An arginine on a loop, beside a largely hydrophobic stretch of strands, was the most distinctive residue of this site on the cyanophage baseplate Pam3 plug gp18 domain-containing protein. The binder was a nanobody, numbered sequentially along its chain. All structures and binding effects here were computed, and none was measured.

Target sequence: MGISTIPLRAIASQSVNVILAGQPCTIDLRQRGGRQYLSLSLNGTPICQGVLLVNRSAIVRAAYTGFIGDIAVIDTQGDDAPEYTGWGTRWFLAFNDAV

Starting nanobody: QVQLQESGGGLVQPGGSLRLSCAASGRTSSRDPMSWFRQAPGKEREFVAVALHIGNATFYADSVQGRFTVSRDDAKNTVYLQMNSLKPEDTAVYYCAILVITPGFEPSQYWGQGTQVTVSS

Backbone model:
Amino acid sequence: MGISTIPLRAIASQSVNVILAGQPCTIDLRQRGGRQYLSLSLNGTPICQGVLLVNRSAIVRAAYTGFIGDIAVIDTQGDDAPEYTGWGTRWFLAFNDAV
Amino acid sequence: QVQLQESGGGLVQPGGSLRLSCAASGRTSSRDPMSWFRQAPGKEREFVAVALHIGNATFYADSVQGRFTVSRDDAKNTVYLQMNSLKPEDTAVYYCAILVITPGFEPSQYWGQGTQVTVSS
């Protein structure tokens, strides 16, 4: 059990395939109006779509979706929403497998 | 409490190589991201590289991409920075950092004391 970080490139839009607690997931990040939005699929099934990313807000709330764990953005230098140029340096996408 | 100890800095000629090491001790996990930063005199601290647990992913600042390689040895709780093709612009104090995230998504970032790298002919 523990917290891991999901690898993201510092680019405006991306789709990342990652295994989270044994769950084959796709995370889509999209840039709209200067903000980052996240969609998560598990085995091709949408878990959440178009969630506006803010600091330290749990994204999935696993009890309602059947997804094991939860995801949040972490700002290491303040309390700001993520900017895509800061992925992997200032902002991290964290996964907690114990929720 | 987390402590980081860098080593491996020194004086090197342009085009040369150095390997920095950073040993972590205390309450850490192989899941915690470990990073290298640097600070040249009169400048702000800047990102160099990060090693993540998932997928063994690594990311680099544009200025060092292709020349520096970050790696980690989880058994030793140690991260390395292999620096090749060094330039005078790489002269700086190099700092190791580790990001510890609690279950409530609260970050704590810990820093080493730094190791000097000087690239000069």
């Amino acid at each position: 059990m523990g917290i891991s970080t999901i690898p993201l490139r510092a680019i405006a839009s991306q789709s990342v395939n990652v295994i989270l607690a044994g769950q084959p997931c796709t995370i889509d990040l999209r840039q709209r109006g200067g903000r980052q939005y996240l969609s998560l699929s598990l085995n091709g099934t949408p878990i959440c779509q178009g969630v506006l990313l803010v600091n330290r807000s749990a994204i999935v709330r696993a009890a309602y979706t059947g997804f094991i764990g939860d995801i949040a953005v972490i700002d290491t230098q303040g309390d700001d929403a993520p900017e895509y140029t800061g992925w992997g340096t200032r902002w991290f996408l964290a996964f907690n497998d114990a929720v | 409490q987390v402590q980081l100890q860098e080593s491996g800095g020194g004086l090197v000629q342009p085009g040369g190589s150095l390997r920095l090491s950073c040993a972590a001790s205390g309450r850490t996990s192989s899941r915690d991201p470990m990073s290298w930063f640097r600070q040249a005199p009169g400048k702000e601290r800047e990102f160099v590289a990060v090693a993540l647990h998932i997928g063994n992913a690594t990311f680099y600042a544009d200025s060092v991409q292709g020349r520096f390689t970050v790696s980690r040895d989880d058994a030793k709780n140690t991260v390395y920075l292999q620096m090749n093709s060094l330039k005078p612009e790489d002269t700086a104090v190099y700092y190791c950092a580790i990001l510890v995230i609690t279950p409530g998504f609260e970050p704590s970032q810990y820093w080493g004391q730094g190791t000097q790298v000087t690239v000069s002919s």

Each candidate carried replacements in the nanobody and was compared with the reference, the best design up to that point. The starting nanobody was the initial reference.

The first candidate combined F59→Y in CDR2 with L99→P in CDR3. F59 had rested on the target's P7, L8 and R9, and L99 on its T76 and F92. One would expect this variant to bind much more weakly than the reference. Y59 touched only L8, hydrogen bonding to its backbone, and P99 kept only T76. Lost hydrophobic contact or a backbone strained by proline could have been responsible.

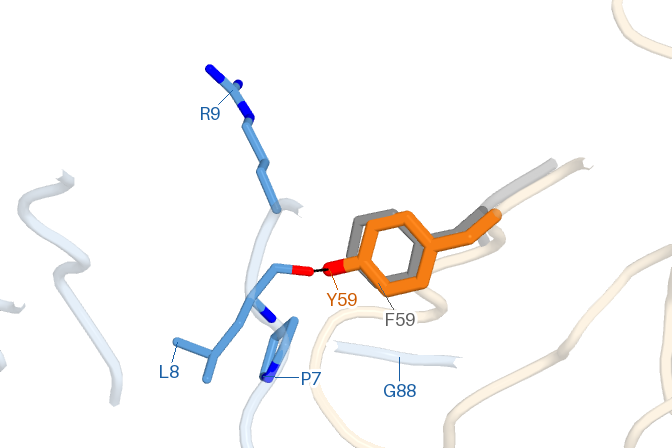
F59→Y beside target P7, L8, R9 and G88, with the old side chain gray, the new one orange and the target's residues blue. Each close-up shows one of several predicted models, with close polar atoms joined by dashes; the text goes by what most predictions agree on, which may be fewer bonds.

P33→I in CDR1 came with F105→M in CDR3. P33 had lain against the target's T5 and F92, while F105 covered its A72, I74, A94 and N96. The predicted effect on affinity was strongly detrimental. No reliable binding arrangement emerged, leaving open whether the rigid proline or the flat aromatic ring was missed more.

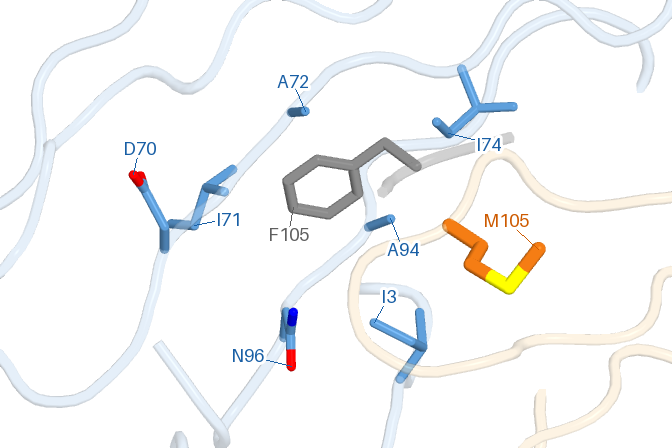
F105→M laid onto the reference pose, near target A72, I74, A94 and N96.

Another candidate paired H53→L in CDR2 with F105→L. H53 had only grazed the target's S4, and F105 sat on the patch around its I74. The takeaway was a sharp deterioration in predicted binding. The complex again could not be placed with confidence. Both candidates lacking the ring at 105 had fared badly, suggesting that the patch suited an aromatic, though neither isolated that replacement.

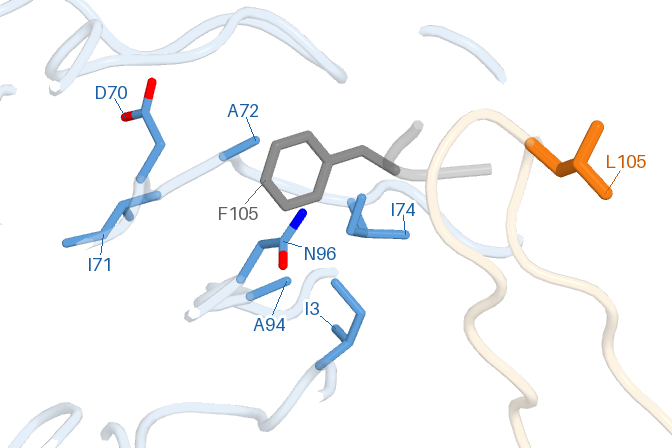
F105→L laid onto the reference pose, near target A72, I74, A94 and N96.

I101→L and T102→I altered neighbors in CDR3. I101 had bridged the target's I3 and I74, and T102 had brushed I3. As modeled, the pair appeared to impair binding severely. There was no trustworthy pose to inspect. Both replacements changed side-chain shape, so a poorer fit was plausible, but the blame could not be divided.

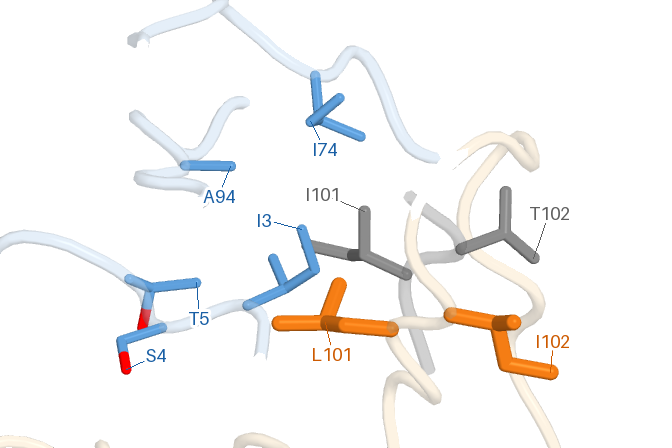
I101→L and T102→I laid onto the reference pose, near target I3, T5 and I74.

I101→F, on its own, put a ring where isoleucine had met the target's I3 and I74. Much weaker binding would be expected of this variant. F101 kept those partners and added T5, and the binder's F105 reached I3, but its P103 lost a backbone hydrogen bond to target N96. Perhaps only the compact isoleucine let the loop sit comfortably.

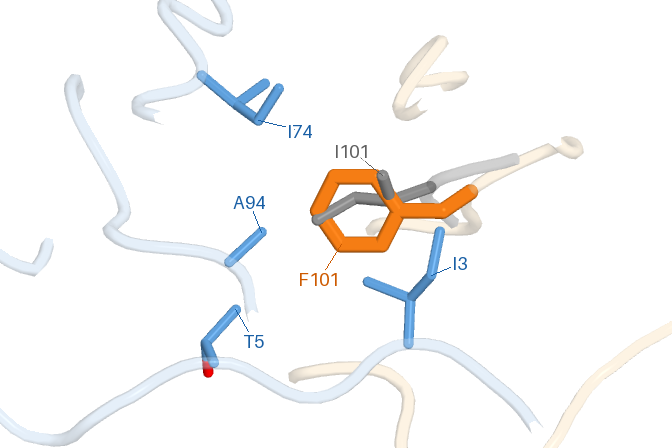
I101→F among target I3, T5, I74 and A94.

R31→W changed a CDR1 residue that had contacted the target's G2 and I3, hydrogen bonded to S4 and formed a salt bridge with D97. The computed effect on affinity was heavily detrimental. W31 touched only S4, and the binder's I54 came off target T5. The bulky indole may have fitted poorly beside the target's N-terminal segment.

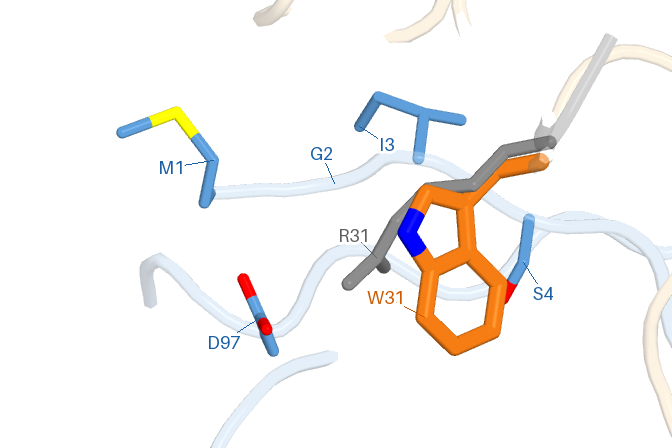
R31→W near target G2, I3, S4 and D97.

E106→Y replaced the CDR3 glutamate that had formed a salt bridge with R56, the target's loop arginine. Here the takeaway was improved predicted binding, and the candidate became the reference. Y106 lay against R56 and hydrogen bonded to it. The binder's G104 and F105 gained backbone hydrogen bonds to R56, while P103 gave up its bond to target N96. The benefit may have come from this resettling of the loop as much as from the tyrosine itself.

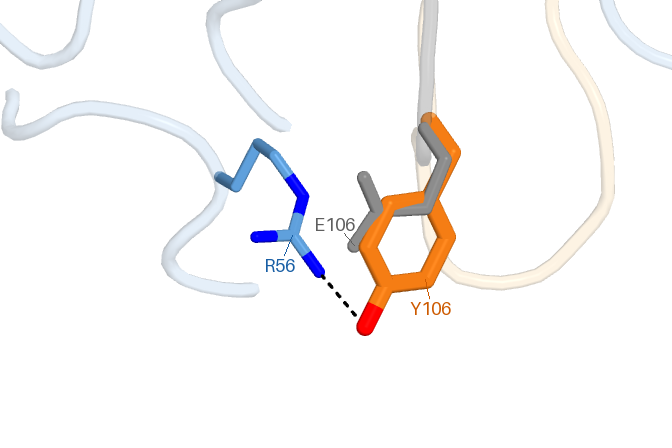
E106→Y beside target R56.

G55→L in CDR2 was combined with F105→W. G55 had made no lasting contact, while F105 now covered the target's I71, A72, I74, A94 and N96. The modeled pair appeared to enhance binding, and both replacements were carried forward. L55 reached target P7 and V18. W105 kept the earlier contacts, including the backbone bond to R56, and spread onto R56, D70 and F95. Either residue could have helped by burying more surface.

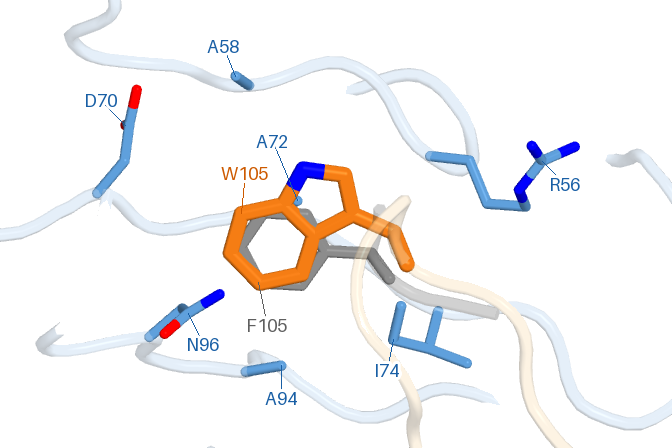
F105→W among target R56, D70, A72, I74, A94 and N96.

I54→L reshaped a CDR2 side chain that had touched the target's S4, T5, I6, P7 and V18. One would expect this variant to bind about as tightly as the reference, which stayed in place. L54 held S4, I6 and V18 but left T5 and P7. An aliphatic residue of the same size apparently covered enough of this surface.

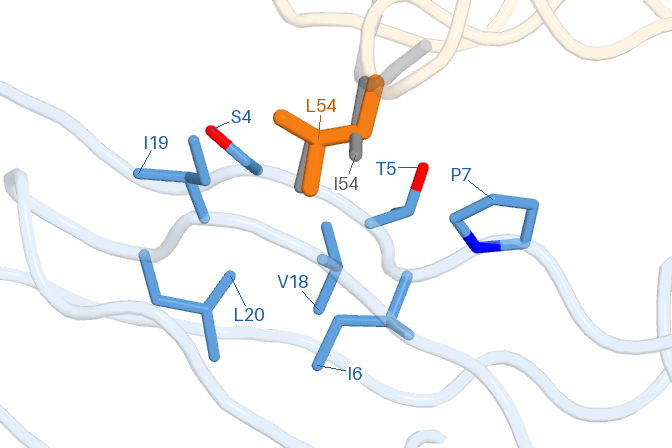
I54→L near target S4, T5, I6, P7 and V18.

R31→F revisited the arginine, which now touched the target's M1, G2 and I3, hydrogen bonded to the G2 backbone and paired with D97. Little effect on affinity was predicted, and R31 was retained. F31 rested on M1, G2 and S4 without either polar interaction. The salt bridge thus looked dispensable, and tryptophan's earlier result more likely reflected its size, although the reference had since changed.

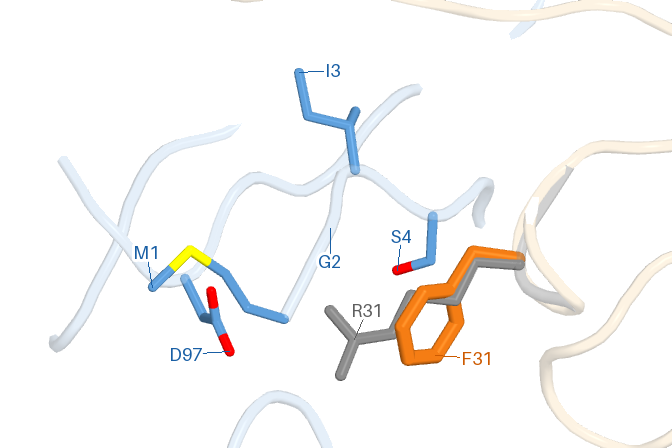
R31→F near target M1, G2, S4 and D97.

L55→I moved the branch point of the side chain lying on the target's P7 and V18. The computed takeaway was that binding deteriorated greatly. I55 made no persistent contact. The binder's R31 lost target I3 and D97, and its I54 lost S4, although L52 gained F92 and F59 gained G88. Branching next to the backbone may have distorted CDR2 at a position that once held glycine.

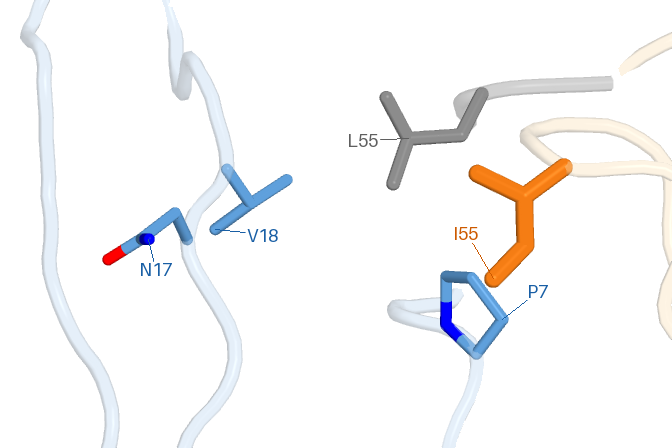
L55→I near target P7, N17 and V18.

W105→Y and Y106→D were tried together. W105 had spanned the target patch around A72, I74 and A94, and both residues had gripped R56. In the model, binding appeared badly impaired. The nanobody took a different pose, with Y105 just skimming target A58. D106 touched target S57, hydrogen bonded to the A58 backbone and formed a salt bridge with R61. These polar contacts probably could not make up for the uncovered hydrophobic patch.

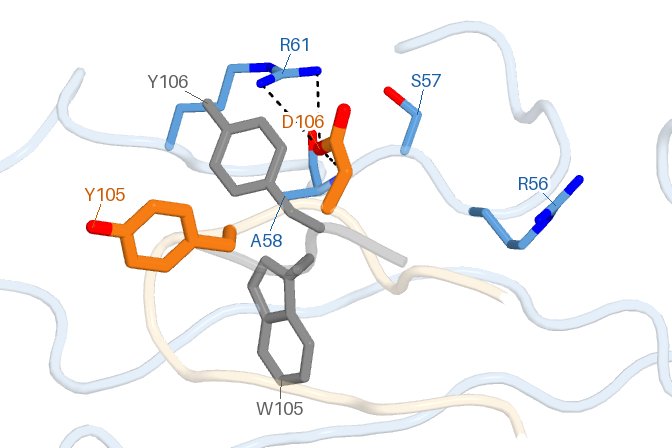
W105→Y and Y106→D near target R56, S57, A58 and R61, with the old binder laid onto the new pose.

L52→F and F59→M both fell in CDR2. L52 had touched the target's P7, and F59 its P7, L8 and R9. Tighter binding would be expected of this candidate, which became the reference. F52 reached across T5, P7 and F92, while M59 lay on R9 and G88. The binder's R31 lost target I3, and its I54 lost T5. A ring at 52 may have filled the space between P7 and F92, with flexible methionine adapting alongside, but their contributions were not separated.

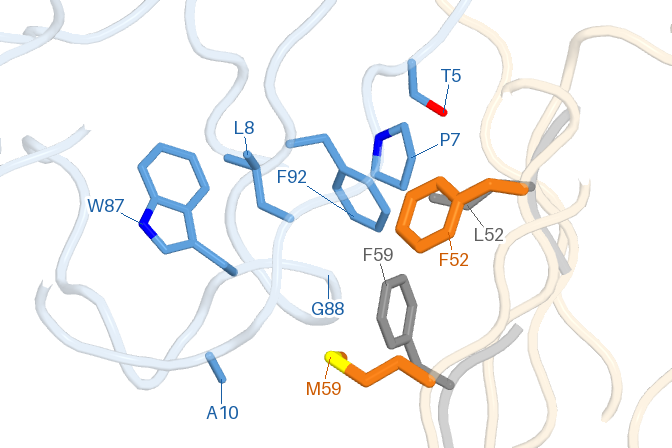
L52→F and F59→M near target T5, P7, L8, G88 and F92.

G104→N accompanied Y106→D in CDR3. G104 had bonded to the target's R56 through its backbone, and Y106 through ring contact and a hydrogen bond. No appreciable effect on affinity was predicted, so the reference stood. N104 hardly reached R56, but D106 formed a salt bridge with it, which may have compensated. Aspartate's being tolerated here cast suspicion on W105→Y in the earlier pairing.

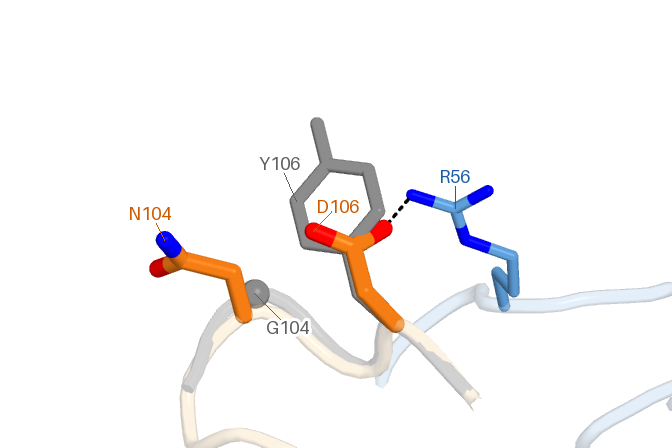
G104→N and Y106→D beside target R56.

I54→V and L99→G shortened side chains in CDR2 and CDR3. I54 had contacted the target's S4, I6, P7 and V18, and L99 its T76 and F92. The takeaway was a steep fall in predicted binding. The pose changed, carrying V54 over to target R56 and S57 and leaving G99 without a steady partner. Removing hydrophobic bulk from both loops probably undermined the original arrangement.

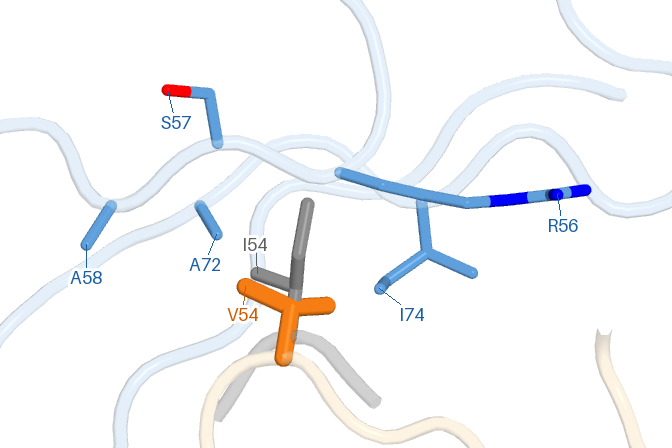
I54→V near target R56, S57 and A58, with the old binder laid onto the new pose.

T102→M lengthened a CDR3 residue that had only brushed the target's I3. As modeled, it left binding essentially unaffected and was not adopted. M102 was just as peripheral, though the binder's R31 picked up contact with target S4. Position 102 seemed to lie too far toward the edge for a longer side chain to help.

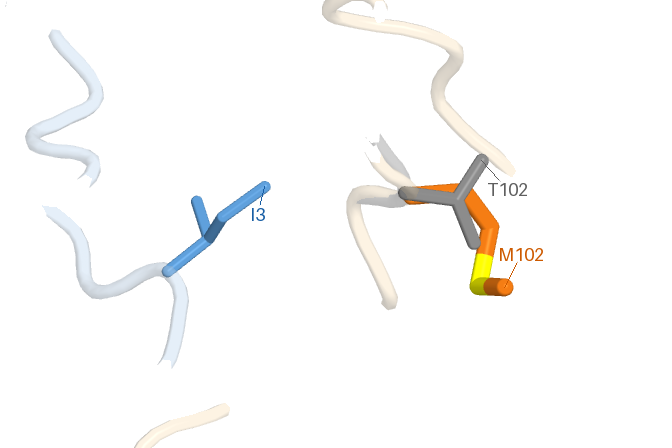
T102→M beside target I3.

P33→Q was combined with W105→Y. P33 had sat on the target's T5 and F92, and W105 on the broad patch beside R56. One would expect far weaker binding than with the reference. No dependable pose was found. Both replacements brought polar groups to largely nonpolar contacts, so either could have been at fault.

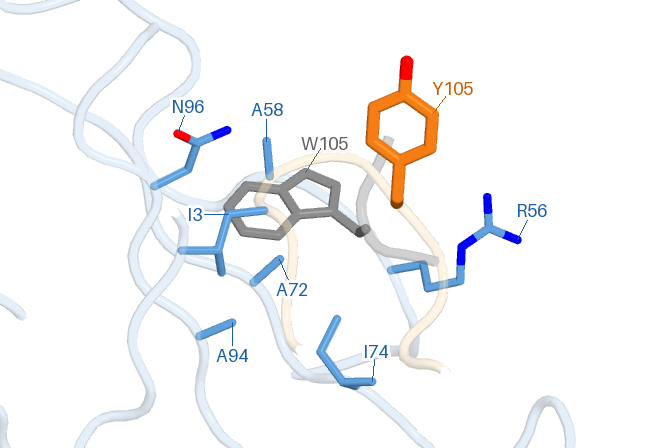
W105→Y laid onto the reference pose, near target R56, A72, I74, A94 and N96.

V50→I in CDR2 came with Y106→R. V50 had grazed the target's G88, and Y106 had lain hydrogen bonded against R56. The predicted effect on affinity was negligible, and the reference was kept. I50 reached target F92 as the binder's P33 lost it, while R106 put a positive charge close to R56. The contacts did not explain why that likely repulsion was tolerated.

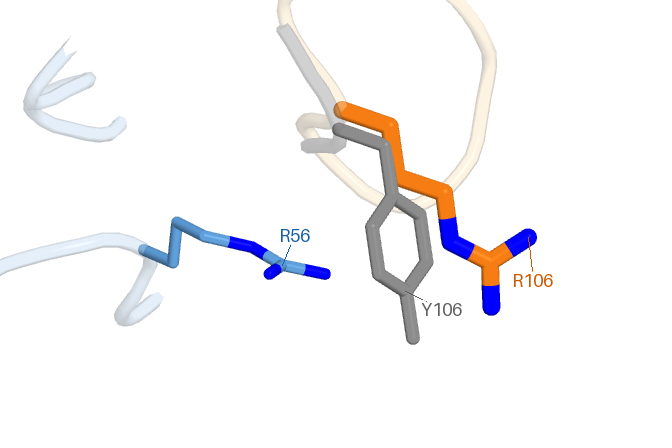
Y106→R beside target R56.

The best design overall carried L52→F, G55→L, F59→M, F105→W and Y106 from the E106→Y replacement. It had a confidently modeled interface and was predicted to bind far better than the starting nanobody.

Final nanobody: QVQLQESGGGLVQPGGSLRLSCAASGRTSSRDPMSWFRQAPGKEREFVAVAFHILNATMYADSVQGRFTVSRDDAKNTVYLQMNSLKPEDTAVYYCAILVITPGWYPSQYWGQGTQVTVSS

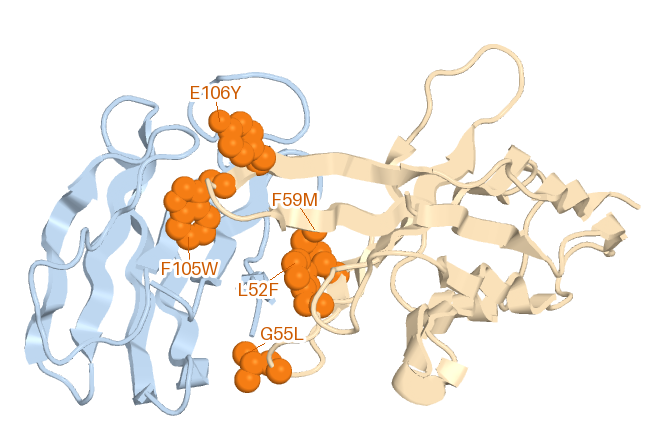
The whole final complex, with the target pale blue, the binder pale orange and the side chains that differ from the start as orange spheres.

For this target, the predictions favored close-fitting hydrophobic cover of two areas. In CDR3, that meant tryptophan at 105 over the target's A72, I74 and A94, isoleucine at 101 between its I3 and I74, and leucine at 99 on its T76 and F92. Target R56 was held by the backbone of binder residues 104 and 105 and by tyrosine at 106. Tyrosine beat the original glutamate, though either charge was tolerated there in later pairings.

Around the target's T5, P7, V18 and F92, the predictions favored phenylalanine at binder position 52 together with methionine at 59, isoleucine or leucine at 54, and leucine at 55. Proline at 33 was best left in place, although it was only ever replaced in pairs. Position 31 accepted arginine or phenylalanine, and 102 accepted threonine or methionine.

The predictions argued against tryptophan at 31, isoleucine at 55 and phenylalanine at 101. With less certainty, because the replacements came in pairs, they also disfavored methionine, leucine or tyrosine at 105 and proline or glycine at 99. Throughout, side-chain shape appeared to matter more than keeping a salt bridge.